# Substitutions in an antibody Fv against the cytochrome bc1 Rieske subunit

The target is the Rieske iron-sulfur subunit of the cytochrome bc1 complex from Streptomycetaceae.

Target sequence: MSDHPATRRTVLQSAAVASVACLGLSACGGPKPMPETDLGSPEQVPVGGAKVFPEQRVIVAQPAKGSFKAFSARCTHQGCVVGGNVDSHGVVTCPCHGSRFNTATGAVVQGPADAPLDTVPVRVRGGKLIAGGAQG

Starting Fv, numbered sequentially along each chain: VH: EVQLVESGAEVKKPGASVKVSCKASGYTFTKYPITWVRQAPGQGLEWMGWIDPKIGLTNYAQRLQGRVTMTTDTSTSTAYMELRSLRSDDTAVYYCARQYYSRSPGGGIYLDPWGQGTLVTVSS VL: DIQMTQSPSSLSASVGDRVTITCRASQSVLNFFNWYQQKPGKAPKLLISAASNLQSGVPSRFSGSGSGTDFTLTISSLQPDDFATYYCQQLWDGSRTFGQGTKLEIK

Every structure and every effect on binding described here is a computed prediction, not a measurement.

## Round 1: phenylalanine in place of heavy-chain Leu57, histidine in place of Arg103, arginine in place of Ile109

Should these substitutions be made, recognition of the target is predicted to deteriorate. The starting design remains the template, the best design so far.

In the template, CDR-H2 Leu57 rests against target Gly98 and Gln110. In CDR-H3, Arg103 hydrogen-bonds to the backbone of target Gln78, and Ile109 covers target Pro95 and Cys96. The variant cannot be placed reliably. A charge against that nonpolar patch could be costly, but any of the substitutions may be responsible.

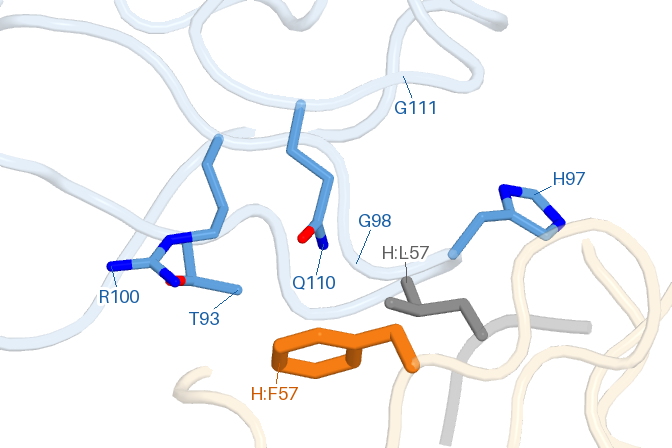
Phenylalanine (orange, new) in place of heavy-chain Leu57 (gray, old), with target residues including Gly98 and Gln110 in blue. In every panel, a dashed line is a polar contact in that particular model; a bond that most other predictions lack is treated as absent in the text.

## Round 2: asparagine in place of light-chain Asp93

Relative to the template, this substitution makes the predicted interaction neither stronger nor weaker, and it is not kept.

Asp93, in CDR-L3, has no consistent contact. Asparagine reaches target Gly84, and light-chain Phe32 picks up target Val81. The negative charge seems dispensable when a similar polar group replaces it.

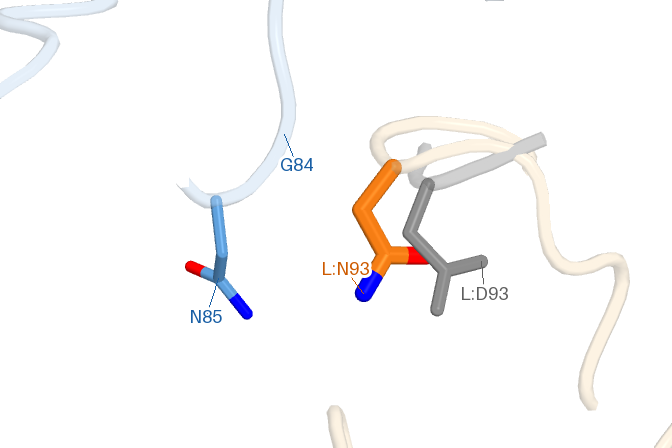
Asparagine in place of light-chain Asp93, with target Gly84 and Asn85.

## Round 3: aspartate in place of light-chain Gly94

This variant is modelled to engage the target about as strongly as the template, which stays.

CDR-L3 Gly94 has no stable partner, and aspartate only grazes target Thr93. Light-chain Phe32 gains target Val81, while heavy-chain Ile55 leaves target Pro112. Heavy-chain Arg103 loses its bond to target Gln78 but also escapes the like charge of target Arg74, so gains and losses may cancel.

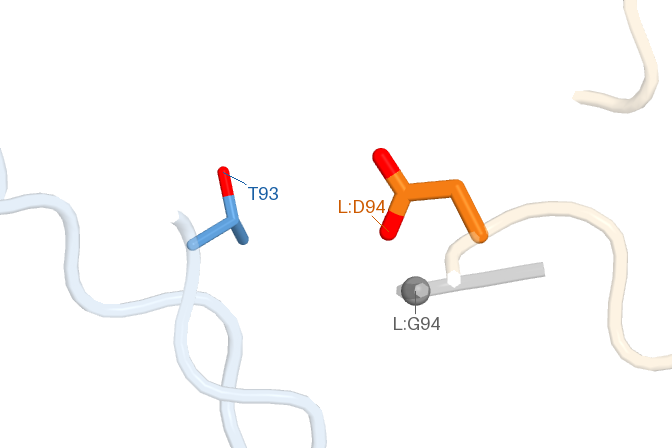
Aspartate in place of light-chain Gly94, with target Thr93.

## Round 4: phenylalanine in place of heavy-chain Tyr101, tyrosine in place of light-chain Arg96

If the binder is given both substitutions, it will likely bind worse in the prediction, so neither is kept.

CDR-H3 Tyr101 lies against target Cys80 and Cys96, and CDR-L3 Arg96 hydrogen-bonds to the backbone of target Pro95. No dependable pose emerges for the variant. Phenylalanine preserves the ring, whereas tyrosine lacks arginine's charge and flexible reach, making light-chain position 96 the likelier, though unproven, cause.

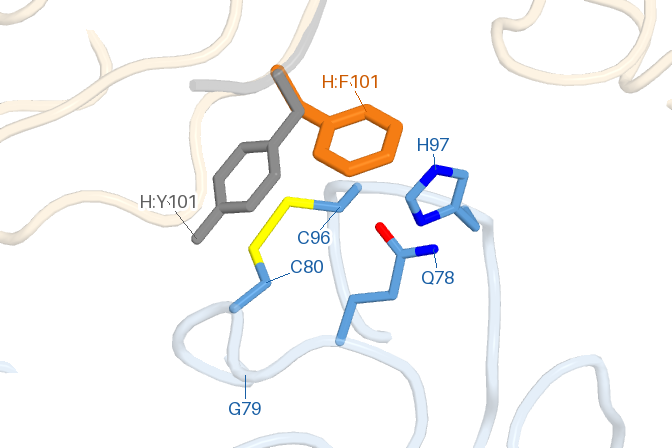
Phenylalanine in place of heavy-chain Tyr101, laid onto the earlier design's pose, with target Cys80, Cys96 and His97.

## Round 5: phenylalanine in place of heavy-chain Ile55, alanine in place of light-chain Gln27, leucine in place of light-chain Asp93

The predicted interaction with the target suffers badly, and the template is retained.

CDR-H2 Ile55 normally sits against target Gly111 and Pro112. CDR-L1 Gln27 hydrogen-bonds to target Asn85, which alanine's side chain cannot do, and leucine makes the uncommitted CDR-L3 position 93 hydrophobic. With the variant's placement uncertain, these effects cannot be separated.

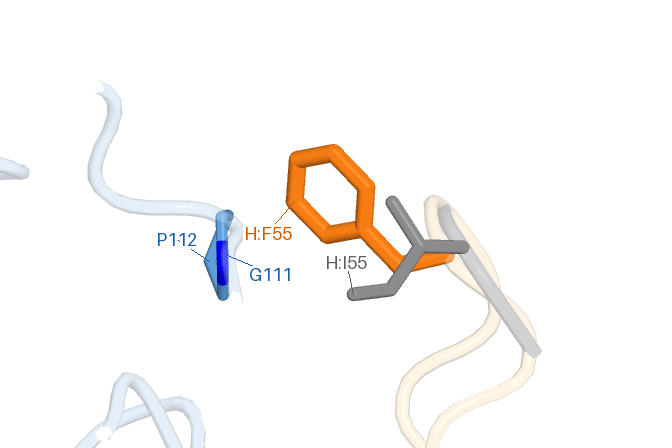
Phenylalanine in place of heavy-chain Ile55, laid onto the earlier design's pose, with target Gly111 and Pro112.

## Round 6: valine in place of light-chain Asp93

The valine variant is expected to bind less avidly than the template and is dropped.

Contacts do not explain this: aspartate has no lasting ones, and the variant has no trustworthy pose. Since asparagine is tolerated, CDR-L3 may need a polar residue here to hold its shape or face solvent.

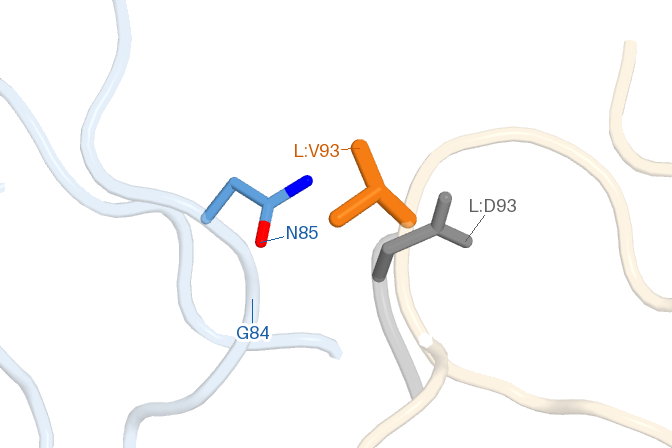
Valine in place of light-chain Asp93, with target Gly84 and Asn85.

## Round 7: tyrosine in place of heavy-chain Asp52

Should this substitution be made, predicted recognition will improve greatly. The variant becomes the template.

Asp52, in CDR-H2, only brushes target His97 and Pro112, whereas tyrosine packs against both. A broad aromatic face suits histidine and proline rings, and probably fills space that the short, charged aspartate leaves open. Heavy-chain Arg103 also no longer lies close to target Arg74.

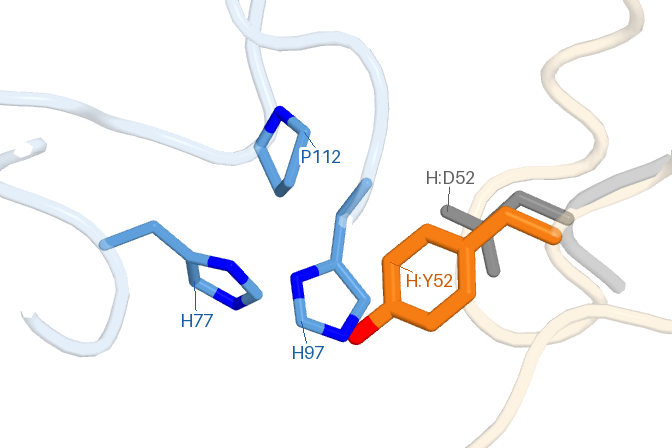
Tyrosine in place of heavy-chain Asp52, with target His77, His97 and Pro112.

## Round 8: isoleucine in place of light-chain Gly94

Relative to the template, isoleucine leaves the computed interaction about level, and it is not adopted.

Glycine now skims target Pro95, while isoleucine leans on target Thr93. With neither a charged nor a hydrophobic side chain making a difference, this CDR-L3 position looks peripheral.

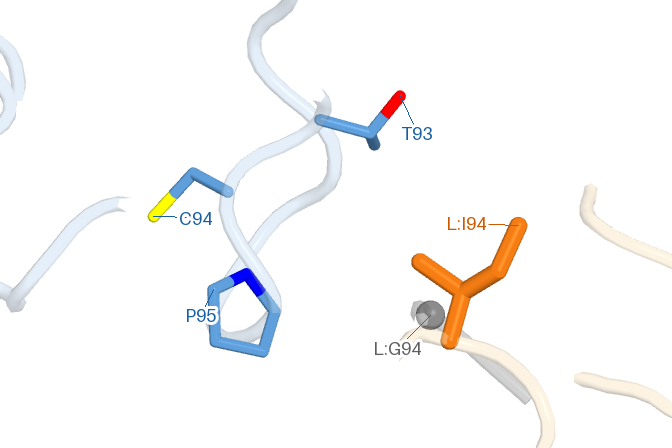
Isoleucine in place of light-chain Gly94, with target Thr93, Cys94 and Pro95.

## Round 9: methionine in place of heavy-chain Tyr101

The methionine variant is predicted to engage the target about as strongly as the template, so tyrosine stays.

In this template, Tyr101 hydrogen-bonds to the backbone of target Gly79 and covers target Cys80 and Cys96. Methionine gives up Gly79 and Cys80, keeps Cys96 and adds target His97. Nonpolar bulk appears to matter more here than the hydroxyl or the ring itself.

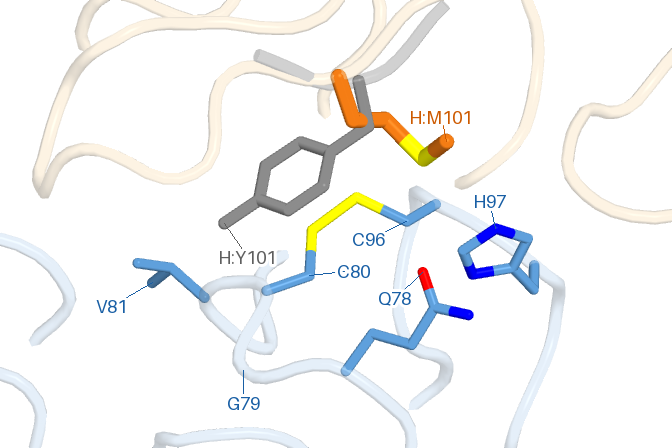
Methionine in place of heavy-chain Tyr101, with target Gly79, Cys80, Cys96 and His97.

## Round 10: phenylalanine in place of heavy-chain Tyr101, proline in place of Gly107

If the binder is given this CDR-H3 pair, it is expected to bind better. Both substitutions enter the template.

Phenylalanine forfeits the bond to target Gly79 but spreads across target Gln78, Cys80, Cys96 and His97. Proline meets target Cys80, where glycine had no regular contact, and may stiffen the loop. Light-chain Trp92 also gains target Pro95. This round cannot divide the credit.

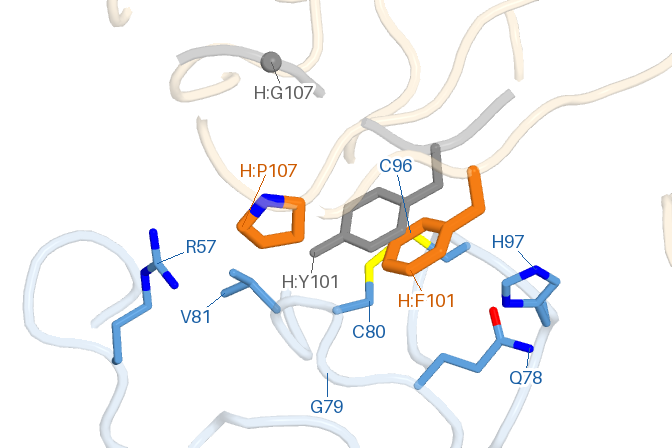
Phenylalanine in place of heavy-chain Tyr101 and proline in place of Gly107, with target Gln78, Cys80, Cys96 and His97.

## Round 11: leucine in place of heavy-chain Gln99, threonine in place of heavy-chain Ser102, tyrosine in place of light-chain Leu30

The modelled interaction with the target benefits, and all three substitutions are carried forward.

In CDR-L1, Leu30 contacts target Pro54 and Glu55. Tyrosine keeps Pro54 and hydrogen-bonds to target Lys51, using both ring and hydroxyl. In CDR-H3, Leu99 gives up glutamine's bond to the target Cys96 backbone and only lightly meets Pro95 and Cys96. Neither serine nor threonine at 102 holds a contact.

Elsewhere, the heavy-chain Lys31 backbone bonds to target His97, heavy-chain Ile109 meets target Pro95, and light-chain Gln27 bonds to target Asn85. Heavy-chain Phe101 and Arg103 lose target Gln78, and Pro107 loses target Cys80. Tyr30 is a plausible contributor, but the gain belongs to the set.

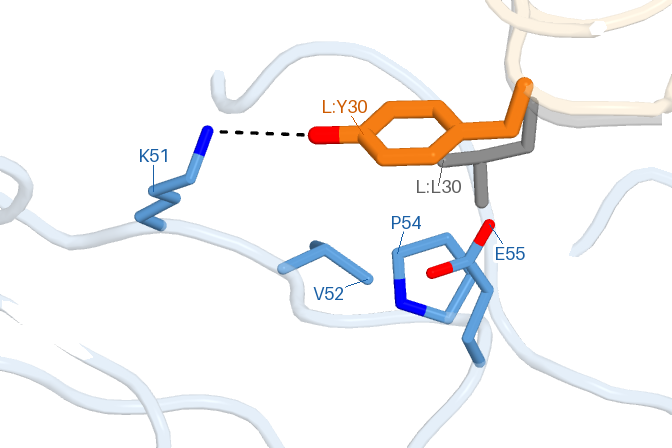
Tyrosine in place of light-chain Leu30, with the old binder laid onto the new pose, beside target Lys51, Pro54 and Glu55.

## Round 12: tyrosine in place of both heavy-chain Leu99 and Phe101

This variant is predicted to bind less avidly than the template and is set aside.

Tyr99 presses on target Pro95 and Cys96 and hydrogen-bonds to the Pro95 backbone. Tyr101 keeps phenylalanine's packing and bonds to target Gln78, as does heavy-chain Arg103. These added contacts do not explain the decline, though crowding or the cost of burying hydroxyls might.

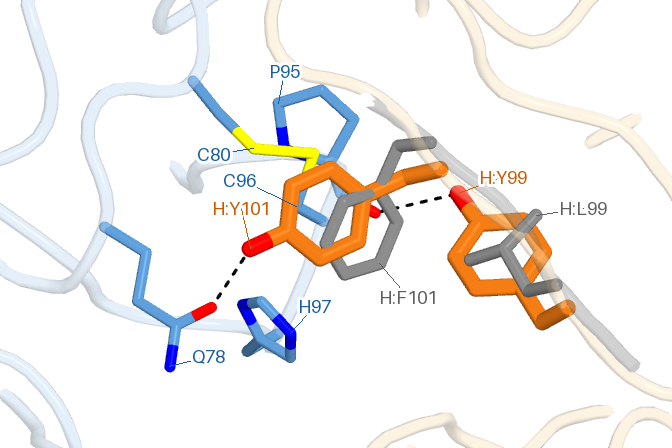
Tyrosine in place of heavy-chain Leu99 and Phe101, with target Gln78, Cys80, Pro95, Cys96 and His97.

## Round 13: tyrosine in place of heavy-chain Phe101

Should this substitution be made alone, predicted recognition will continue essentially unaltered. Phenylalanine stays.

Either ring covers target Cys80, Cys96 and His97. Tyrosine adds a bond to target Gln78, and heavy-chain Leu99 settles against target Cys96, without net benefit. This points to Tyr99 as the liability in round 12, and hints that Pro107 mattered in round 10.

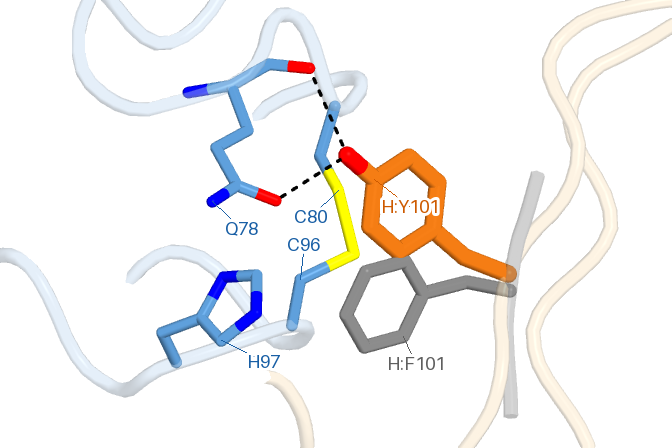
Tyrosine in place of heavy-chain Phe101, with target Gln78, Cys80, Cys96 and His97.

## Round 14: valine in place of heavy-chain Pro105, isoleucine in place of both light-chain Phe32 and Asp93

Relative to the template, these substitutions make the predicted interaction much weaker, and none is kept.

CDR-H3 Pro105 rests on target Arg57, CDR-L1 Phe32 spans target Pro54, Val81 and Gly83, and CDR-L3 Asp93 just reaches target Asn85. The variant has no reliable placement. Losing proline's rigidity, losing the ring or making position 93 hydrophobic could each contribute.

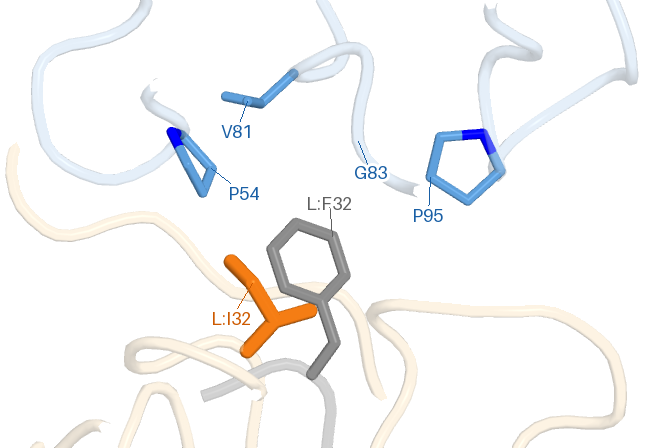
Isoleucine in place of light-chain Phe32, with target Pro54, Val81, Gly83 and Pro95.

## Round 15: isoleucine in place of light-chain Tyr30, lysine in place of Asn31

This CDR-L1 variant is computed to engage the target far less strongly than the template, which stands.

Ile30 contacts target Pro54 and Glu55 but cannot hydrogen-bond to target Lys51. Neither residue at 31 has a persistent partner. Light-chain Phe32 shifts from target Pro54 to Pro95, while heavy-chain Leu99 and Pro105 gain target Cys96 and Cys80, respectively. The missing tyrosine may explain the drop, although an effect of the added charge cannot be excluded.

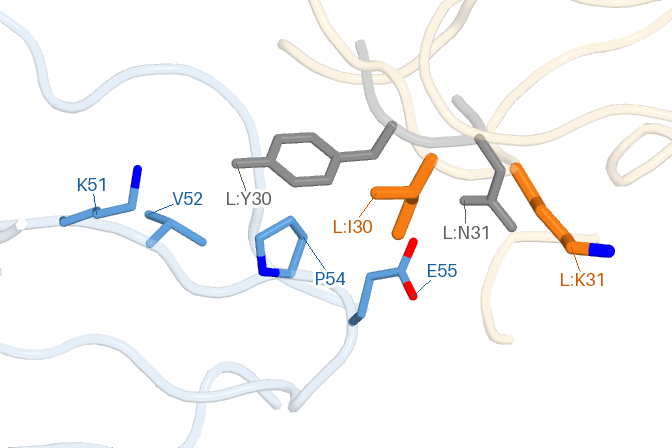
Isoleucine in place of light-chain Tyr30 and lysine in place of Asn31, with target Lys51, Pro54 and Glu55.

## Round 16: arginine in place of heavy-chain Tyr52, alanine in place of light-chain Tyr30, leucine in place of light-chain Phe32

If the binder is given these substitutions, it is predicted to bind far worse. The template is unchanged.

Tyr52 lies against target His77, His97 and Pro112, while Tyr30 and Phe32 cover the surface around target Lys51, Pro54 and Val81. The variant finds no credible pose. Stripping aromatic rings from both chains probably removes too much packing, though their separate shares are unknown.

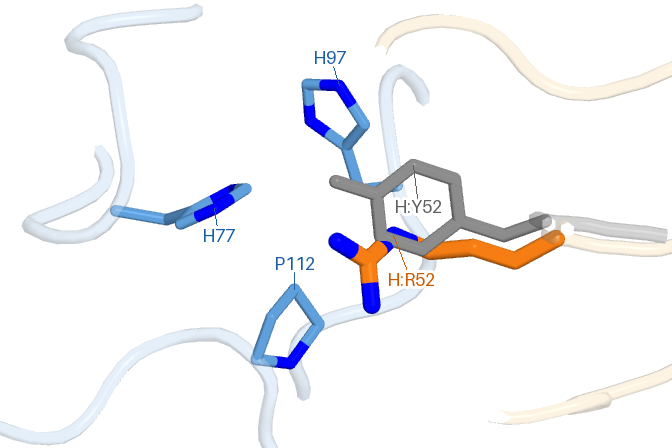
Arginine in place of heavy-chain Tyr52, laid onto the earlier design's pose, with target His77, His97 and Pro112.

## The final design

The best design is the round 11 template, with a confidently modelled interface and far better predicted binding than the start. It carries heavy-chain Tyr52, Leu99, Phe101, Thr102 and Pro107, and light-chain Tyr30.

Final sequence: VH: EVQLVESGAEVKKPGASVKVSCKASGYTFTKYPITWVRQAPGQGLEWMGWIYPKIGLTNYAQRLQGRVTMTTDTSTSTAYMELRSLRSDDTAVYYCARLYFTRSPGPGIYLDPWGQGTLVTVSS VL: DIQMTQSPSSLSASVGDRVTITCRASQSVYNFFNWYQQKPGKAPKLLISAASNLQSGVPSRFSGSGSGTDFTLTISSLQPDDFATYYCQQLWDGSRTFGQGTKLEIK

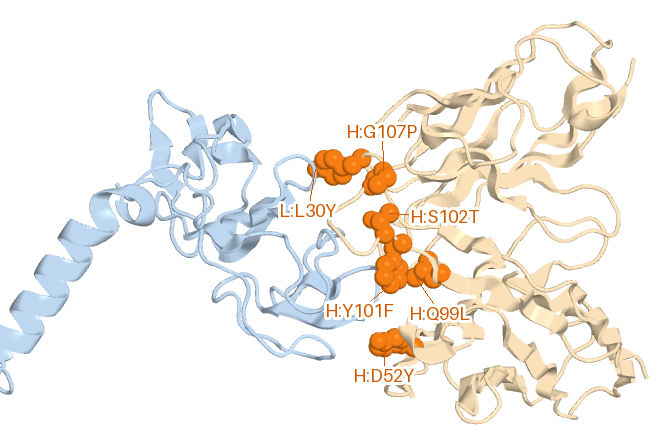
The whole final complex, with the target pale blue, the binder pale orange and side chains that differ from the start as orange spheres.

## What this target wants from a binder

The predictions favor aromatic packing around target His77, His97 and Pro112. Tyrosine at heavy-chain 52 supplies it and is the only substitution shown to help on its own. Heavy-chain 101 suits a large, mostly nonpolar side chain against target Cys96, with phenylalanine, tyrosine and methionine all serving. Heavy-chain Trp50, Ile55, Leu57, Pro105 and Ile109 provide the surrounding packing, and proline at 107 may help shape the loop.

On the light chain, the favored design sets Tyr30, Phe32 and Trp92 around target Pro54. Its hydrogen bonds join Tyr30 to target Lys51, Gln27 to target Asn85, Trp92 to target Gly84 and Asn85, and Arg96 to the target Pro95 backbone. Light-chain 93 does best with aspartate or asparagine, while 94 is tolerant.

The predictions argue against hydrophobic residues at light-chain 93 and tyrosine at heavy-chain 99. They also discourage removing the interface's aromatic rings or light-chain Arg96, although that evidence comes from combined substitutions. An extra contact or hydrogen bond does not by itself bring better predicted binding.